The target is a lipocalin-like domain-containing protein from Cytophagales.

Target sequence: MSLSIKSILGILLVSWLPFCERNNTKKLLVNKWQFASINEIKKASQLDPKDLEKNTKEEQEELDKMLQDIYSKSYYEFTKDKKYIINKTQSREKGSWEFAEDGKRLLLTDSKGGSTILYIKELTNAKLTLAIGSDSLGKAMTLIPFK

Starting minibinder: SNKELAEKVKARLRSIYENGEPVSEEFLQSYIRIFVAATRPADQPISLDYDNMSDDQKEVYDLVVKIVEQQQ

Predicted structure:
Amino acid sequence: MSLSIKSILGILLVSWLPFCERNNTKKLLVNKWQFASINEIKKASQLDPKDLEKNTKEEQEELDKMLQDIYSKSYYEFTKDKKYIINKTQSREKGSWEFAEDGKRLLLTDSKGGSTILYIKELTNAKLTLAIGSDSLGKAMTLIPFK
Amino acid sequence: SNKELAEKVKARLRSIYENGEPVSEEFLQSYIRIFVAATRPADQPISLDYDNMSDDQKEVYDLVVKIVEQQQ
């Protein structure tokens, strides 16, 4: 549950809720994650959707297999020492991660000092959904444990 | 790796060319765009400008052109 801004009952417990959410979130987040599906891979590819949707079924299946082969070894890894690795086909980004004060944002700082803010939309032992901004429209990325 | 991907892509395109396999031009455009996207330097836009392509990208592009010409 995100910040329960509408819950009057949580005023006293709200000071502990962000701390408890961060600890639980940390335990779940520390893992190695892969793309959940071909749809997530297509989002990451930056390809024009019309190029991906116009092929015949046979041609579409071949293109999807190519994309799956390309991204099958890609991963997002978060470690308990607050480091992250985003390893994609030709790129490898490393840095440190930290929760923002609200316990729902993930701050990534790369090796050059650049910052990225991601929202944790869902996190279970089976799924991690990350988004840029608080809006879950089309920009969310769903990941599953690597293996 | 990029080298393994490039060799797979070249092998598939050579097979299409050698066997005269009918494929759409739309498929070939998508195929090369996927390859370029996967092999481009980090943080660079996808570009099909031949002069800016790597050697592997040029070889793939040249194969695509040969297939298109064969089917005309």

All structures and outcomes below were computed, and none was measured.

## E26Q and F35M

The variant with binder swaps E26Q and F35M scored below the starting design, which was kept. E26 had only grazed the target, whereas Q26 packed against the target's K54 and hydrogen-bonded to its backbone. F35 had brushed the target's M66, but M35 made no steady contact. Losing the aromatic ring may have outweighed the new bond, though neither swap was tested alone.

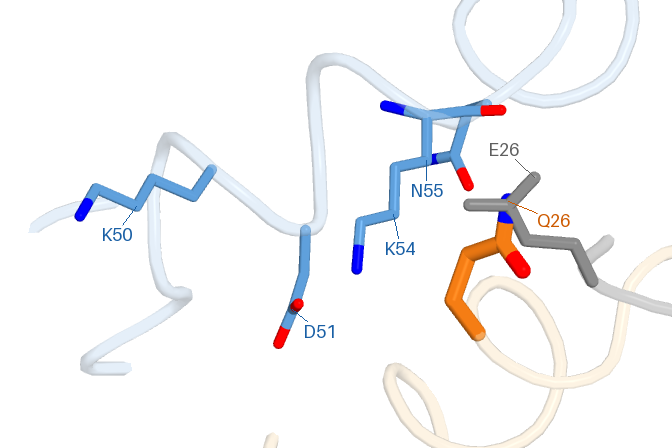
E26Q near target K50, D51, K54 and N55, with the old side chain gray, the new one orange and target residues blue. The close-ups each come from a single predicted structure, whose polar contacts are dashed; the description keeps to bonds found in a majority of the models.

## R12K and A38E

Combining R12K with A38E scored far below the start. K12 preserved the salt bridge to target E62. E38 still packed on target I70 and added contact with Y71 and hydrogen bonds to Y71 and T89. These contacts do not explain the drop, although burying a charge beside hydrophobic residues could be costly.

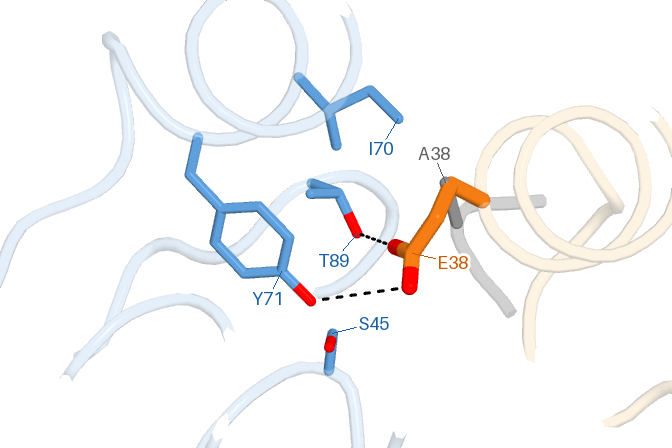
A38E with target S45, I70, Y71 and T89.

## S24G and E26S

With S24G and E26S, the design scored about level with the start, which stayed in place. Glycine lost serine's side-chain hydrogen bond to target E59 but kept the backbone one. S26 packed on target K54 and hydrogen-bonded to N55, as did the backbone of binder F27, while binder R33 lost its salt bridge to target D51. Gains and losses may have cancelled.

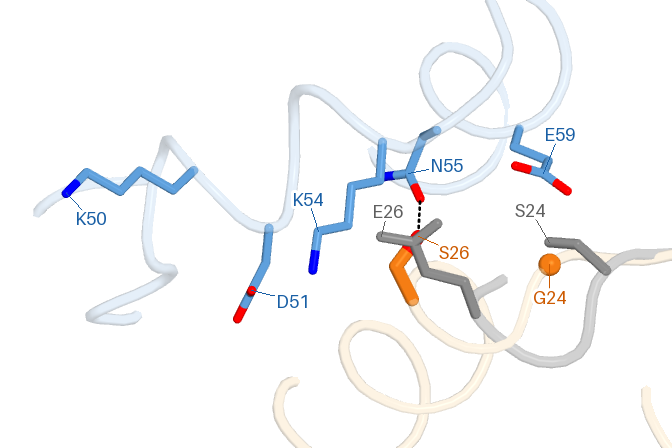
E26S and S24G with target K50, D51, K54, N55 and E59.

## N2V and E26W

N2V plus E26W also scored on a par with the start and was not kept. Valine lay against target Q90 as asparagine had, and W26 packed on target K54. Binder F27 again gained its backbone bond to target N55, and the bridge to D51 again broke. Position 26 seemed to tolerate very different sizes.

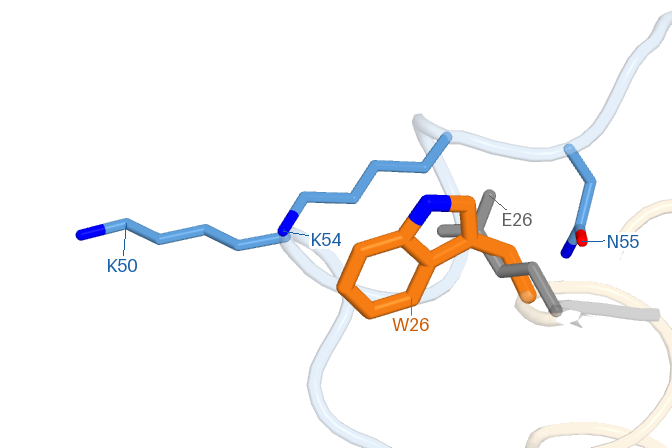
E26W with target K50, K54 and N55.

## E25G, S30L and Y31L

The triple swap E25G, S30L and Y31L scored far below the start, and its placement on the target was uncertain. In the binder's second helix, E25 had made no steady contact, S30 had grazed target D51 and L63, and Y31 had packed on L63 and M66. Leucine may cover that hydrophobic patch less well than a ring, and glycine can destabilize a helix.

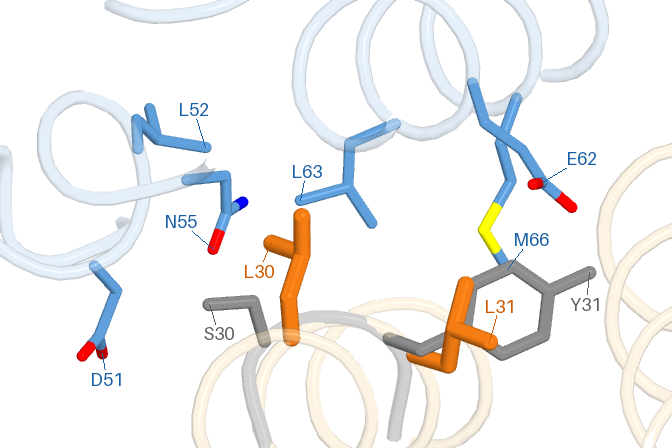
S30L and Y31L, laid onto the earlier pose, with target D51, L52, N55, E62, L63 and M66.

## S24E and A42I

A variant carrying the loop swaps S24E and A42I scored far below the start and could not be docked reliably. S24 had hydrogen-bonded to target E59, so glutamate there would plausibly be repelled. A42 had only skimmed target S91, and isoleucine's share of the loss is unknown.

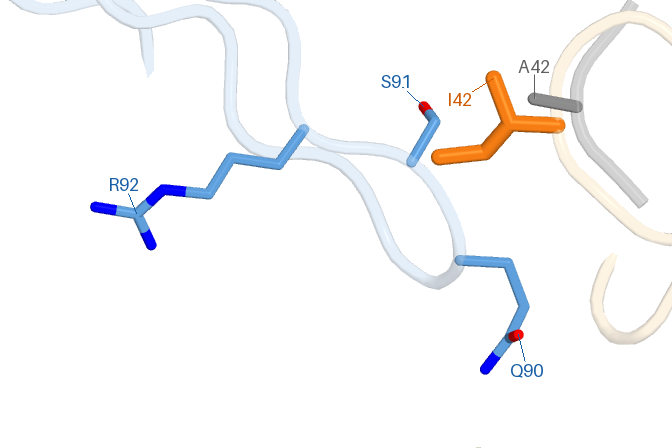
A42I, laid onto the earlier pose, with target Q90, S91 and R92.

## E26D and R40M

E26D with R40M scored roughly the same as the start, which remained the best design so far. D26 packed on target K54, and binder F27 gained the backbone bond to target N55. M40 gave up arginine's hydrogen bond to target Q46 and merely brushed Q90, suggesting that this bond was dispensable.

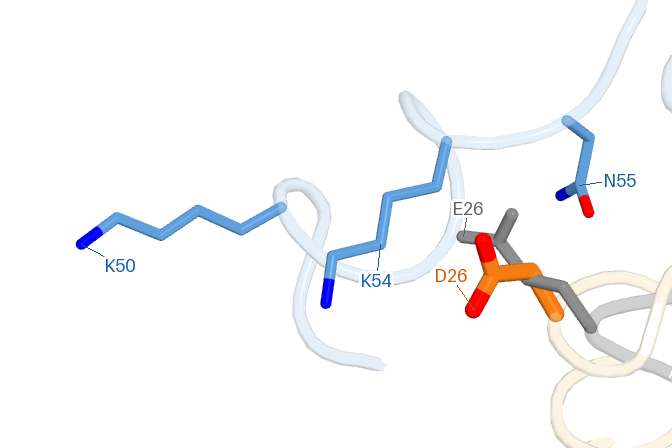
E26D with target K50, K54 and N55.

## K8R, R33H and F35V

Together, K8R, R33H and F35V scored far below the start, leaving no trustworthy pose. K8 and R33 had formed salt bridges with target D69 and D51, respectively. Arginine keeps the charge, but histidine is shorter and mostly neutral. Valine also removed the ring beside target M66, so the cause could not be pinned down.

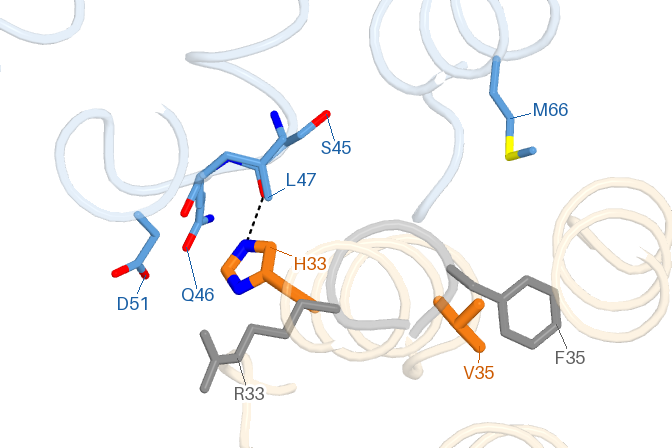
R33H and F35V with target S45, Q46, L47, D51 and M66.

## S24K and R40S

Swapping in S24K and R40S gave a variant that scored far below the start, with no clear binding position. The old residues had hydrogen-bonded to target E59 and Q46, respectively. Lysine should complement E59, so charge is an unlikely explanation. Since glycine was tolerated, position 24 may need a small residue, though R40S could also have contributed.

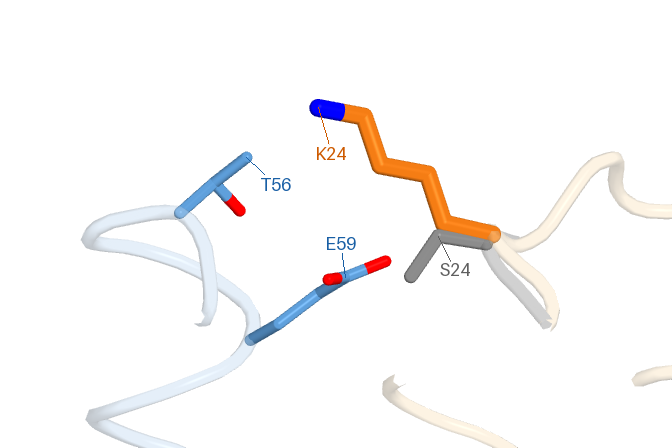
S24K, laid onto the earlier pose, with target T56 and E59.

## S30L and Y31L

Without E25G, the pair S30L and Y31L still scored far below the start and had no dependable pose. The glycine was therefore not needed for the earlier drop. Lost tyrosine packing on target L63 and M66, crowding at binder position 30, or both could be responsible.

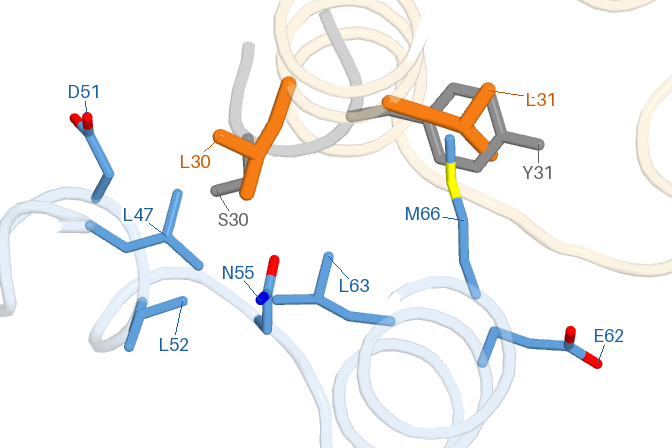
S30L and Y31L with target L47, D51, L52, N55, E62, L63 and M66.

## L5A, R12K and R40V

The combination L5A, R12K and R40V scored far below the start, and the model could not place it with confidence. L5 had packed on target I70, R12 had paired with E62, and R40 had bonded to Q46. Alanine probably left I70 less covered, but all three side chains became shorter at once.

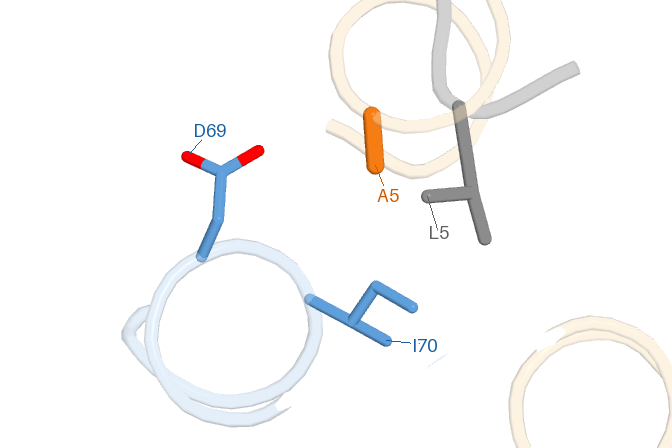
L5A with target D69 and I70.

## R12K, Y31M and A42N

R12K, Y31M and A42N scored far below the start as well, with an unresolved pose. The swaps altered the partner of target E62, removed the ring from L63 and M66, and enlarged a residue near S91. Both R12K and the loss of Y31 had featured in earlier drops, making each a suspect.

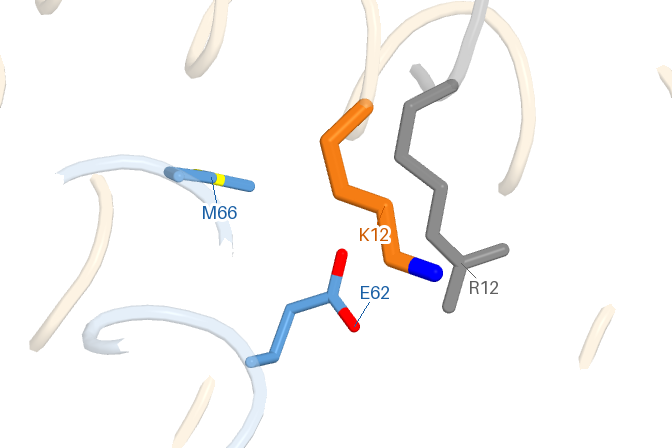
R12K with target E62 and M66.

## L5I, R33K and I34F

The variant with L5I, R33K and I34F scored above the start and became the best design so far. I5 packed on target D69 as well as I70, and K33 kept the salt bridge to D51. I34 had touched target L47 and M66, whereas F34 reached L47, D51, L52, L63 and L67. Binder V9 now met target M66 and binder N2 bonded to the backbone of target T89, while binder S24 lost its backbone bond to target E59. Broader hydrophobic packing may explain the gain, but no swap can be credited alone.

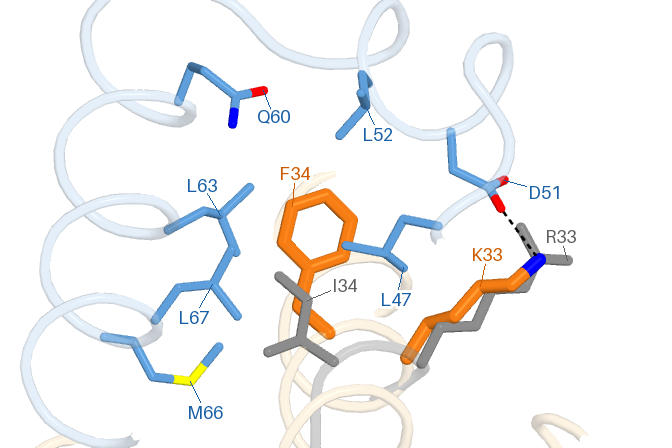
I34F and R33K with target L47, D51, L52, Q60, L63, M66 and L67.

## S30Q and K33R

Adding S30Q and K33R to that design scored far below it and left the pose in doubt. S30 had been hydrogen-bonding to target N55 and packing on L63, and K33 had paired with D51. Arginine made that same bridge in the starting design, so a glutamine too large for position 30 is the likelier cause.

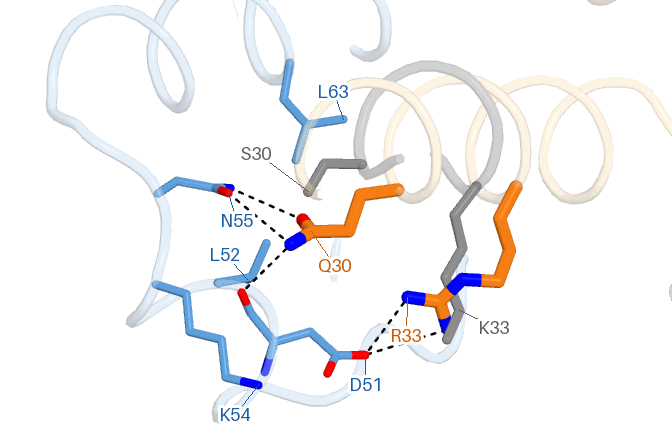
S30Q and K33R with target D51, L52, K54, N55 and L63.

## N2F, S24E and K33P

N2F, S24E and K33P together scored far below the best design so far, with no reliable placement. The old side chains had bonded to target T89, E59 and D51, respectively. Proline cannot form the salt bridge and probably disrupted the binder's second helix, while glutamate again put a like charge near E59.

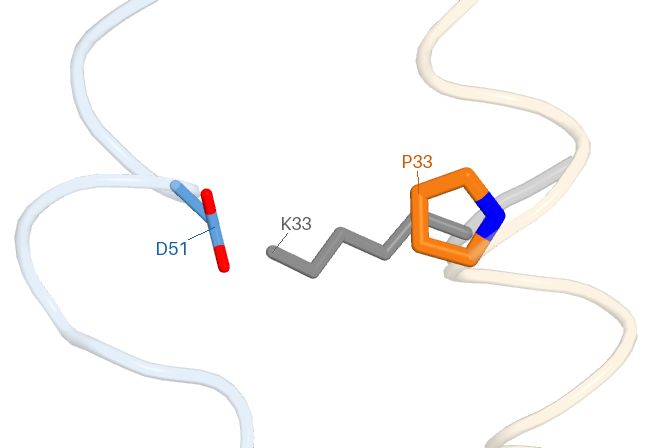
K33P, laid onto the earlier pose, with target D51.

## K8E and F35L

With K8E and F35L, the variant scored far below the best design so far, and its position was unclear. K8 had bridged to target D69 despite lying near the positive K65, and F35 had packed on target M66 and I70. Reversing the charge likely turned attraction to D69 into repulsion, and leucine offered less packing surface.

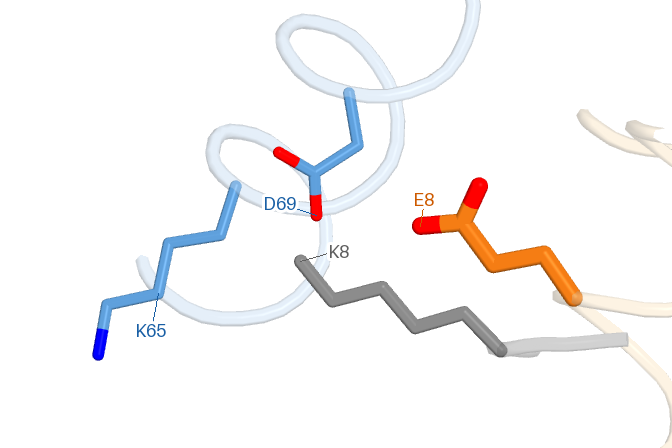
K8E with target K65 and D69.

## F34I and R40P

F34I with R40P scored above the best design so far and replaced it. The pose shifted, and the restored I34 packed on target L47, L63, M66 and L67. R40 had hydrogen-bonded to target S45 and Q46, whereas P40 nestled against I41, A44, S45, Y71 and M141, with a backbone bond to Y76. Binder I5, E26 and F27 gained contacts, while binder N2 lost its bond to target T89. Proline may have shaped the loop to fit this largely nonpolar pocket, although it was not tested alone.

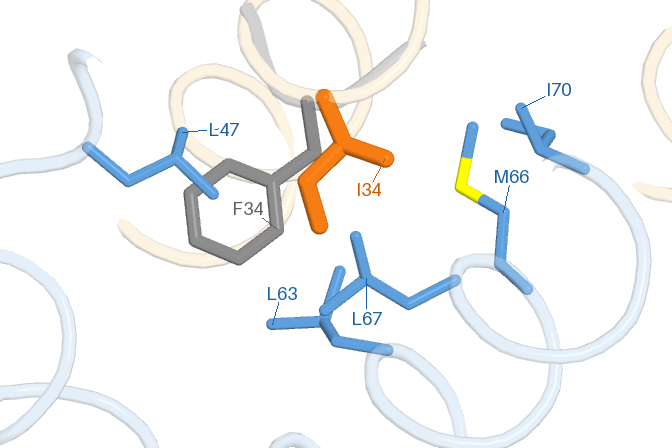
F34I, with the old binder laid onto the new pose, and target L47, L63, M66, L67 and I70.

## V9L, P40I and P41M

The swaps V9L, P40I and P41M scored far below the best design so far, gave no convincing pose and were dropped. V9 had packed on target M66, P40 had occupied its pocket, and P41 had lain against target L130, A131, I132 and M141. The replacements were all hydrophobic, so shape or loop rigidity probably mattered.

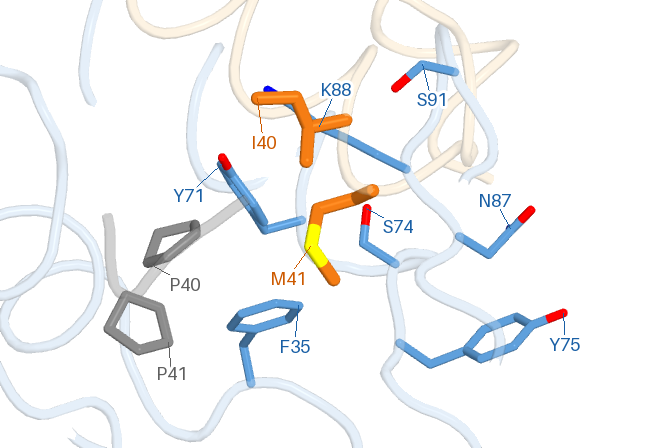
P40I and P41M, laid onto the earlier pose, with target F35, Y71, S74, Y75, N87, K88 and S91.

## What the target wants

The best design overall carried L5I, R33K and R40P. It scored far above the start, and its predicted interface was confident.

Final sequence: SNKEIAEKVKARLRSIYENGEPVSEEFLQSYIKIFVAATPPADQPISLDYDNMSDDQKEVYDLVVKIVEQQQ

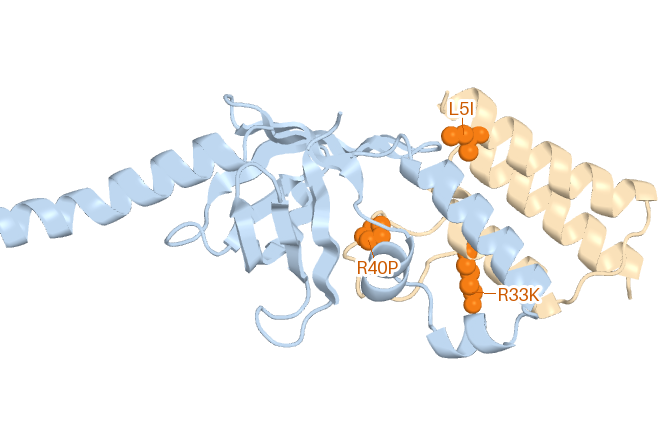
The final complex, with the target pale blue, the binder pale orange and side chains differing from the start as orange spheres.

The predictions favored hydrophobic coverage of target L47, L63, M66, L67 and I70, supplied by binder I5, V9, I34 and the aromatic F27, Y31 and F35. They also favored a loop in which binder P40 and P41 packed near target Y71, I132 and M141, with binder T39 against target Y76 and I86. Around this core, positive side chains at binder positions 8, 12 and 33 paired with target D69, E62 and D51, and small serines at binder positions 24 and 30 bonded to target E59 and N55. Binder position 26 was permissive.

Because swaps came in groups, the warnings are tentative. The predictions argued against removing the rings at binder positions 31 and 35, enlarging 24 or 30, placing glutamate at 8 or 38, shortening R12 to lysine, putting proline within the second helix, or replacing the loop's proline pair.